# Mutating a nanobody against a Lactobacillus head-tail connector protein

A tryptophan on a helix of the Lactobacillus head-tail connector protein offered its broad ring to the framework of a nanobody, whose CDR3 loop lay against neighbouring residues. All structures and binding effects described here were computed, and none was measured.

Target sequence: MTDSTGVTVDDLRDYLASDAPDEFLQRLIDEAEYDAHHIVGDDIPIERCRQNRDFNQAVRILADYDNASRGAQDSQAHAYPRSFLYRMNQCKWTLRRNADGSE

Starting nanobody: QVQLVESGGGLVQPGGSLRLSCAASGFTISSSSMSWVRQAPGEGFEWVSSISRDGTTKDGDSAKGRFTTSRDDAKNTLYLQMSNLQPEDTGVYYCATNRQYSRGLLLLSWGQGTQVTVSS

Predicted complex (target, then binder):
């Protein structure tokens, strides 16, 4: 177990005002975290991402988006919400900004 | 590897002009959508402008009418021509590659930035 909490089932349940099963909400979190983490960059440890408020908000937004669209279209259209893109840009800026240019 | 190096910043008086350059390496600049962004002291970063692969530009509200974004494909270089600069334009300016989505863009890579200071 890591010390990082990130978005939990209870967090997402409150955000969505949902009574869905824990396992369903956890799947939404896992899928959203996978996508958001990949967008930040696989070289950044997920534990660092989970400590970032913008990352966690992006996960909630994407989980909500995926929940709302899961029965409407089966296409993989990436019409990400504007608020998700905004949060992803903020967290990438914070997590990947290295002022000394070490890479 | 993708590298972006901004230059051309400096100290300028209000009403002055600067031309920023962004030298790209590791990719062909015309194959990517690009943006200029900036960050003022004590604030979040702000989108200044973008240019699509086909050369179409979009400007942010604060830049409209004063800044011109252009690209020189032969030199693999992005430019930002800034005019009528005001103290509110002070900040570090970055160029970035981005991916365009229907509802916005996602920054992919950016440089170390170049400082612009507008002060009398």
């Amino acid at each position: 177990m890591t010390d990082s909490t990130g978005v939990t089932v209870d967090d997402l349940r409150d955000y969505l005002a949902s009574d869905a099963p824990d396992e369903f909400l956890q799947r939404l979190i896992d899928e959203a975290e996978y996508d958001a983490h990949h967008i930040v960059g696989d070289d950044i440890p997920i534990e660092r991402c989970r400590q970032n408020r913008d990352f966690n908000q992006a996960v909630r937004i994407l989980a909500d988006y995926d929940n709302a669209s899961r029965g409407a279209q089966d296409s993989q259209a990436h019409a990400y919400p504007r608020s998700f893109l905004y949060r992803m840009n903020q967290c990438k800026w914070t997590l990947r900004r290295n002022a000394d240019g070490s890479e | 590897q993708v590298q972006l190096v901004e230059s051309g910043g400096g100290l300028v008086q209000p009403g002055g002009s600067l031309r920023l350059s962004c030298a790209a390496s590791g990719f062909t600049i015309s194959s990517s959508s690009m943006s200029w962004v900036r960050q003022a002291p004590g604030e979040g970063f702000e989108w200044v402008s973008s240019i699509s692969r086909d050369g179409t530009t979009k400007d942010g509200d604060s830049a409209k009418g004063r800044f011109t974004t252009s690209r020189d494909d032969a030199k693999n270089t992005l430019y930002l021509q800034m005019s009528n600069l005001q103290p509110e334009d002070t900040g570090v300016y970055y160029c970035a590659t981005n991916r365009q989505y229907s509802r916005g863009l996602l920054l992919l890579s950016w440089g170390q930035g170049t400082q612009v200071t507008v002060s009398s």

Numbering runs sequentially along each chain, without an antibody scheme. That target tryptophan, Trp93, met nanobody Gln39, Phe45, Tyr94 and Trp110. Each candidate was compared with the parent, the best design up to that point. All mutations were in the nanobody, in CDR3 unless stated.

## Leucine 107 to valine

Leu107 rested against target Asn89 and made backbone hydrogen bonds to Asn89 and Lys92. With valine there, the candidate ranked far worse and had no reliable binding pose. Valine offers the same backbone groups, so those bonds alone did not explain the result in this parent.

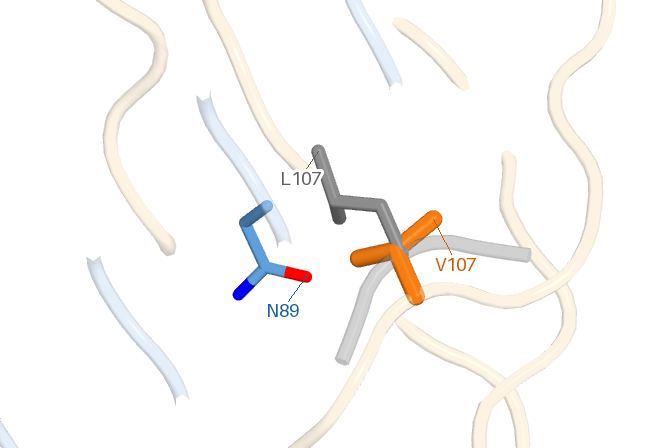
Leucine 107 to valine beside Asn89, with the old side chain gray, the new one orange and target residues blue. Here and below, any dashes link polar atoms that lie close in one sampled model; the description keeps to bonds found in a majority of the models.

## Tyrosine 101 to proline, arginine 103 to glutamine, leucine 105 to valine

Tyr101 lay against target His78, Tyr80 and Leu85, Arg103 touched Arg82, and the Leu105 backbone bonded to Asn89. Together, the mutations were predicted to weaken binding greatly. No dependable pose emerged; losing the aromatic ring may have contributed, but no mutation was isolated.

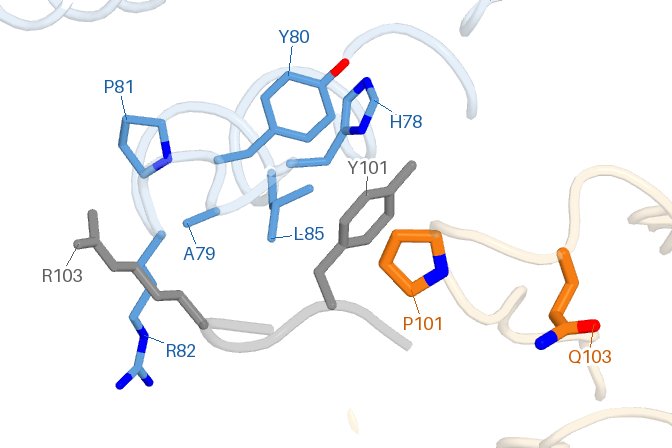
Tyrosine 101 to proline and arginine 103 to glutamine, overlaid on the parent's pose near target Tyr80, Arg82 and Leu85.

## Tyrosine 101 to methionine, serine 102 to alanine, leucine 105 to glutamine

This candidate again changed the ring beside target Tyr80 and the residue bonded to Asn89, along with Ser102, which grazed Ala79. It ranked much worse, and its placement was uncertain. Flexible methionine may have been a poor substitute for a flat ring, or polar glutamine for leucine.

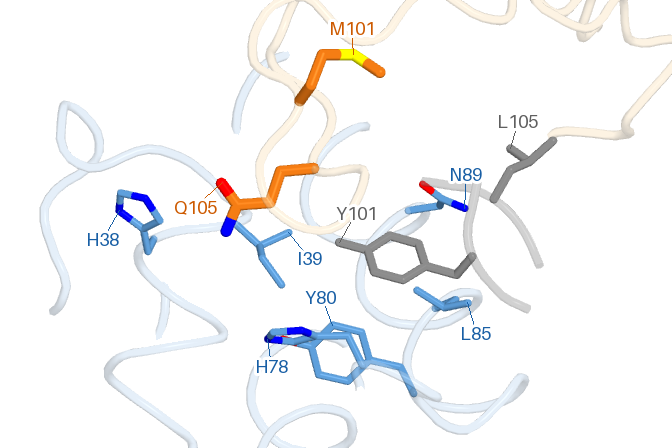
Tyrosine 101 to methionine and leucine 105 to glutamine, overlaid on the parent's pose near target Tyr80, Leu85 and Asn89.

## Leucine 108 to proline

Leu108 only brushed target Lys92. Proline was expected to hurt badly and left no trustworthy pose. It restricts the backbone and lacks an amide hydrogen, so it may have disturbed the hydrogen-bonding stretch next door.

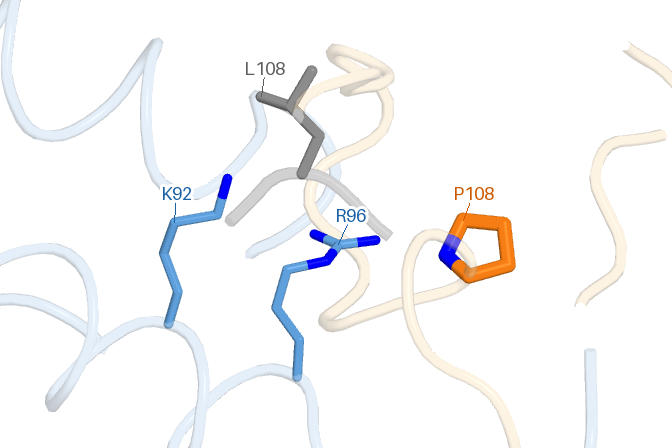
Leucine 108 to proline, overlaid on the parent's pose near target Lys92 and Arg96.

## Tyrosine 101 to phenylalanine, arginine 103 to tyrosine

Tyr101 contacted target His78, Tyr80 and Leu85, while Arg103 met Arg82. Predicted binding weakened sharply with this pair, and the complex was poorly defined. Either the lost hydroxyl at 101 or the bulky ring at 103 could have been responsible.

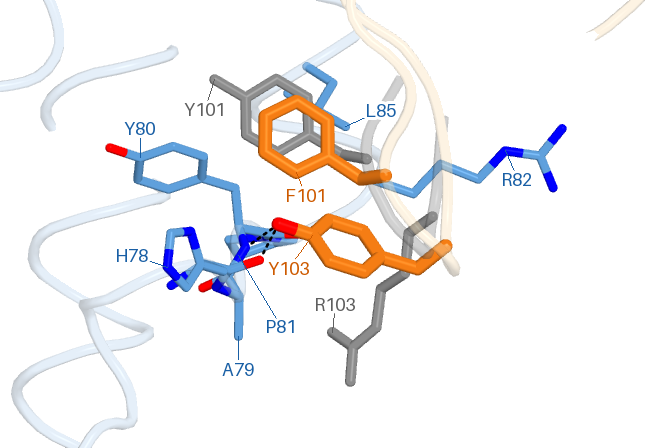
Arginine 103 to tyrosine and tyrosine 101 to phenylalanine near target Tyr80, Arg82 and Leu85.

## Arginine 103 to glutamate, leucine 106 to isoleucine

Arg103 sat against target Arg82, and Leu106 against target Ile39. The candidate ranked better and became the parent. Glu103 kept the Arg82 contact, while Ile106 reached Leu85 as well as Ile39. Replacing a like charge with an opposite one plausibly helped, although no salt bridge was evident, and isoleucine may have fitted the hydrophobic patch more closely. Their contributions could not be separated.

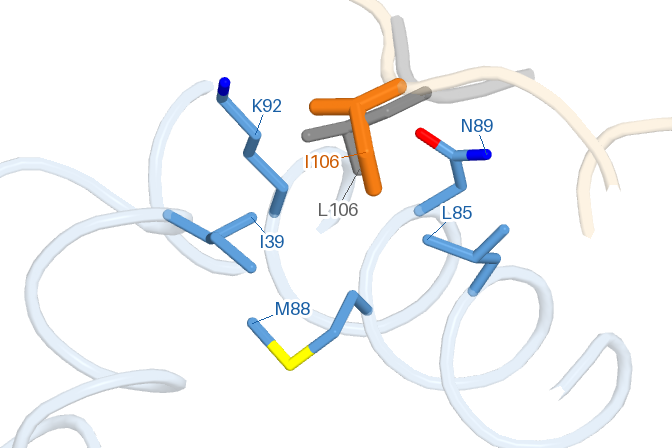
Leucine 106 to isoleucine among target Ile39, Leu85, Met88, Asn89 and Lys92.

## Glutamate 103 to tryptophan, isoleucine 106 to methionine

In the new parent, Glu103 touched target Arg82 and Ile106 spanned Ile39 and Leu85. Replacing both was expected to hurt severely. No credible pose remained, perhaps because the pair gave up a negative charge and a compact branched shape.

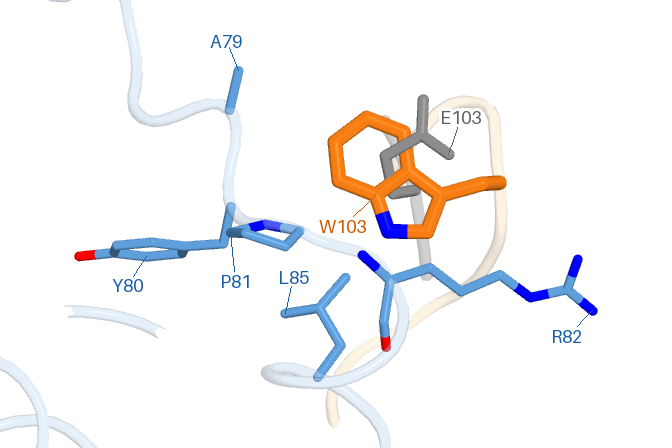
Glutamate 103 to tryptophan near target Tyr80, Arg82 and Leu85.

## Serine 102 to arginine

Ser102 made only glancing contact with target Ala79. Arginine ranked far worse, with no reliable placement. A long, charged side chain may have crowded the target loop around Ala79.

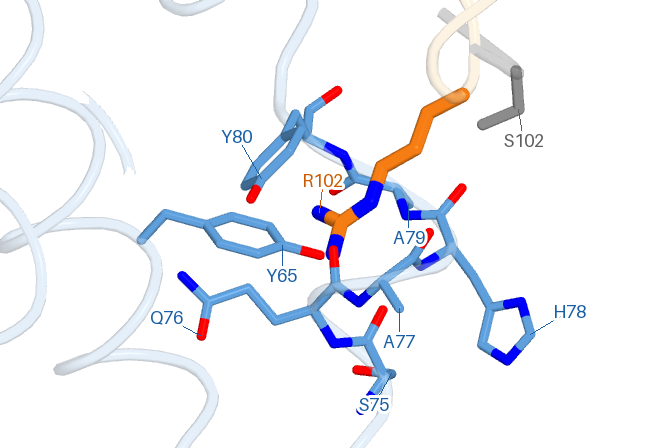
Serine 102 to arginine, overlaid on the parent's pose near target His78, Ala79 and Tyr80.

## Glutamate 103 to tryptophan

Here only the residue facing target Arg82 changed. Tryptophan was predicted to weaken binding greatly, and the pose was again unresolved. This mutation was therefore damaging even without methionine at 106, probably because a rigid, bulky ring fitted badly where flexible side chains had been accepted.

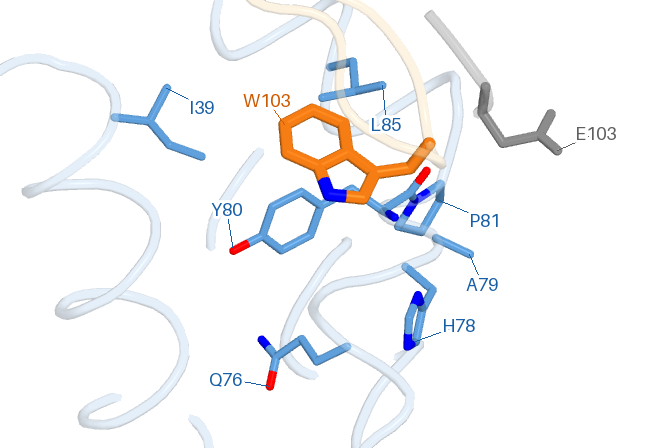
Glutamate 103 to tryptophan, overlaid on the parent's pose near target Tyr80, Pro81 and Leu85.

## Tyrosine 101 to tryptophan, glycine 104 to isoleucine, isoleucine 106 to tyrosine

All three original residues met target Leu85, Gly104 only lightly; Tyr101 also touched Tyr80, and Ile106 touched Ile39. The candidate ranked far below the parent and could not be placed with confidence. Three larger side chains may have overfilled the space around Leu85.

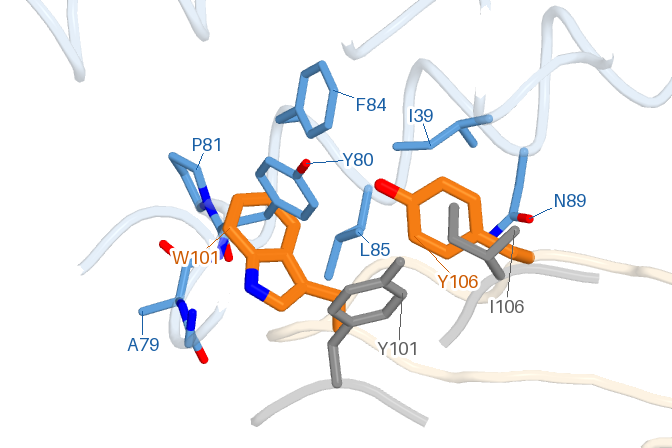
Isoleucine 106 to tyrosine and tyrosine 101 to tryptophan, overlaid on the parent's pose near target Ile39, Tyr80 and Leu85.

## Glutamate 103 to aspartate

This mutation shortened the side chain against target Arg82 by one carbon while keeping its charge. It was expected to hurt considerably and yielded no dependable pose. Negative charge was thus insufficient; the longer reach shared by glutamate and the original arginine probably mattered.

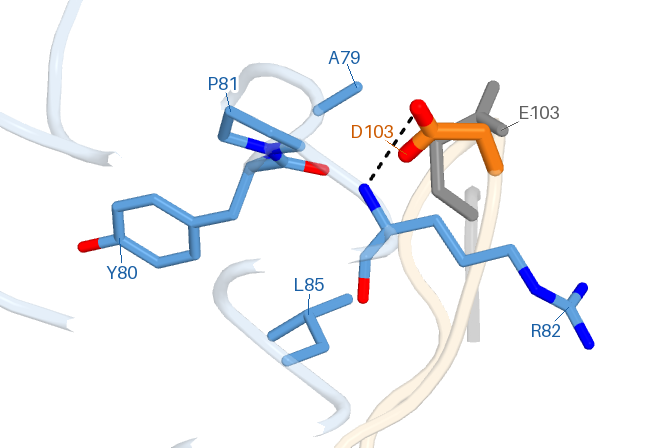
Glutamate 103 to aspartate near target Pro81, Arg82 and Leu85.

## Glutamate 103 to glycine, leucine 105 to phenylalanine, isoleucine 106 to aspartate

Glu103 met target Arg82, the Leu105 backbone bonded to Asn89, and Ile106 covered Ile39 and Leu85. The combination ranked much worse, leaving the complex uncertain. Placing a charge on a hydrophobic patch was one likely cost, though the other mutations could also have contributed.

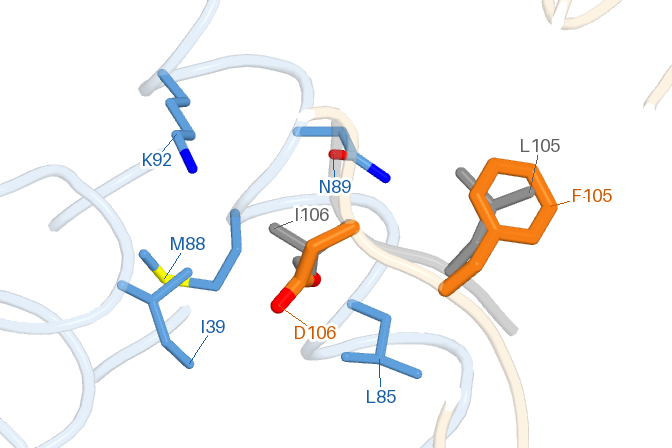
Isoleucine 106 to aspartate and leucine 105 to phenylalanine, overlaid on the parent's pose near target Ile39, Leu85 and Asn89.

## Tyrosine 101 to glycine

Tyr101 leaned on target Tyr80 and Leu85. Removing its side chain was predicted to weaken binding drastically, and no convincing pose survived. Glycine presumably left that surface uncovered and loosened the loop.

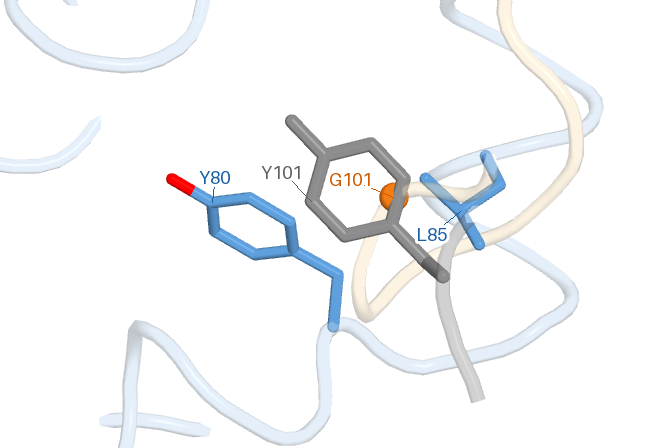
Tyrosine 101 to glycine, overlaid on the parent's pose near target Tyr80 and Leu85.

## Leucine 105 to isoleucine

Leu105 engaged target Asn89 through a backbone hydrogen bond. Isoleucine was expected to help, and this candidate became the parent. The same bond persisted, so the contacts did not explain the gain. Branching close to the backbone may have steadied the loop while preserving leucine's size.

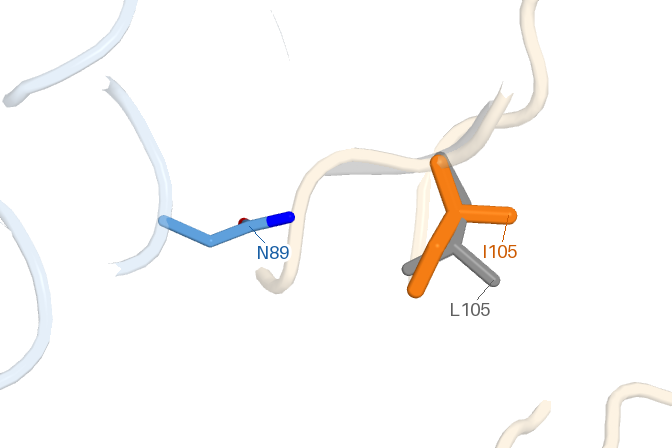
Leucine 105 to isoleucine beside target Asn89.

## Arginine 53 to glutamate, serine 102 to alanine, leucine 107 to valine

Arg53, in CDR2, had no lasting target contact; Ser102 skimmed target Ala79, and the Leu107 backbone bonded to Asn89 and Lys92. The candidate ranked better, and all three mutations were carried forward. Val107 kept both bonds, neither Glu53 nor Ala102 held a steady contact, and nanobody Phe45 stopped packing against target Gln90.

These contacts did not account for the gain, and no single mutation could be credited. Valine 107 had ranked far worse in the starting nanobody, so its effect apparently depended on the surrounding sequence.

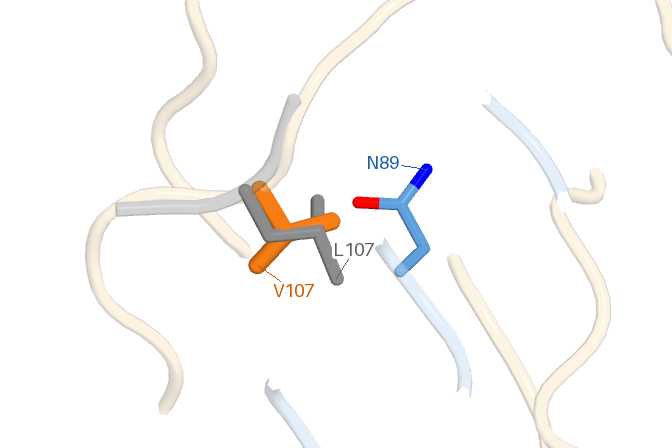
Leucine 107 to valine beside target Asn89.

## Lysine 58 to glutamine

Lys58, in CDR2, made no persistent contact with the target. The candidate ranked about the same, so the parent was kept. Glutamine also stayed clear of the target, which probably explained the indifference.

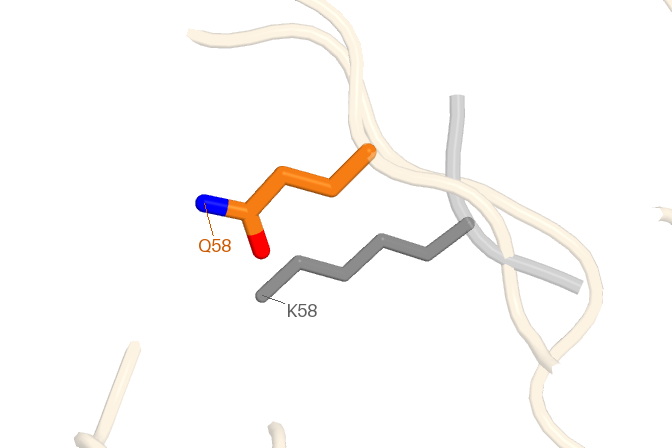
Lysine 58 to glutamine, with no target residue close enough to be drawn.

## The resulting design and its interface

The best design carried Glu53, Ala102, Glu103, Ile105, Ile106 and Val107. It ranked far better than the starting nanobody, with moderate confidence in its predicted interface.

Final nanobody: QVQLVESGGGLVQPGGSLRLSCAASGFTISSSSMSWVRQAPGEGFEWVSSISEDGTTKDGDSAKGRFTTSRDDAKNTLYLQMSNLQPEDTGVYYCATNRQYAEGIIVLSWGQGTQVTVSS

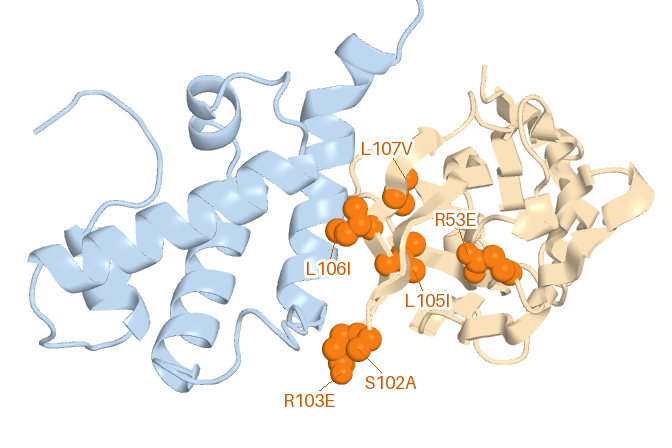
The whole final complex, with the target pale blue, the nanobody pale orange and side chains that differ from the start as orange spheres.

The predictions favored an aromatic framework surface, formed by nanobody Phe45, Tyr94 and Trp110, around target Trp93, although these positions were never varied. In CDR3 they favored tyrosine at 101 against target Tyr80 and Leu85, and glutamate, with its length and charge, at 103 beside Arg82. Branched hydrophobic residues suited 105 to 107: Ile106 contacted target Ile39, Leu85, Met88 and Lys92, while the backbones of Ile105 and Val107 bonded to Asn89, with Val107 also bonding to Lys92.

Small residues at 102 and 104 were the safer choice. The predictions argued against glycine at 101, arginine at 102, tryptophan or aspartate at 103, and proline at 108. Bulky or charged residues at 106 also looked unfavorable, though they were tested only alongside other mutations.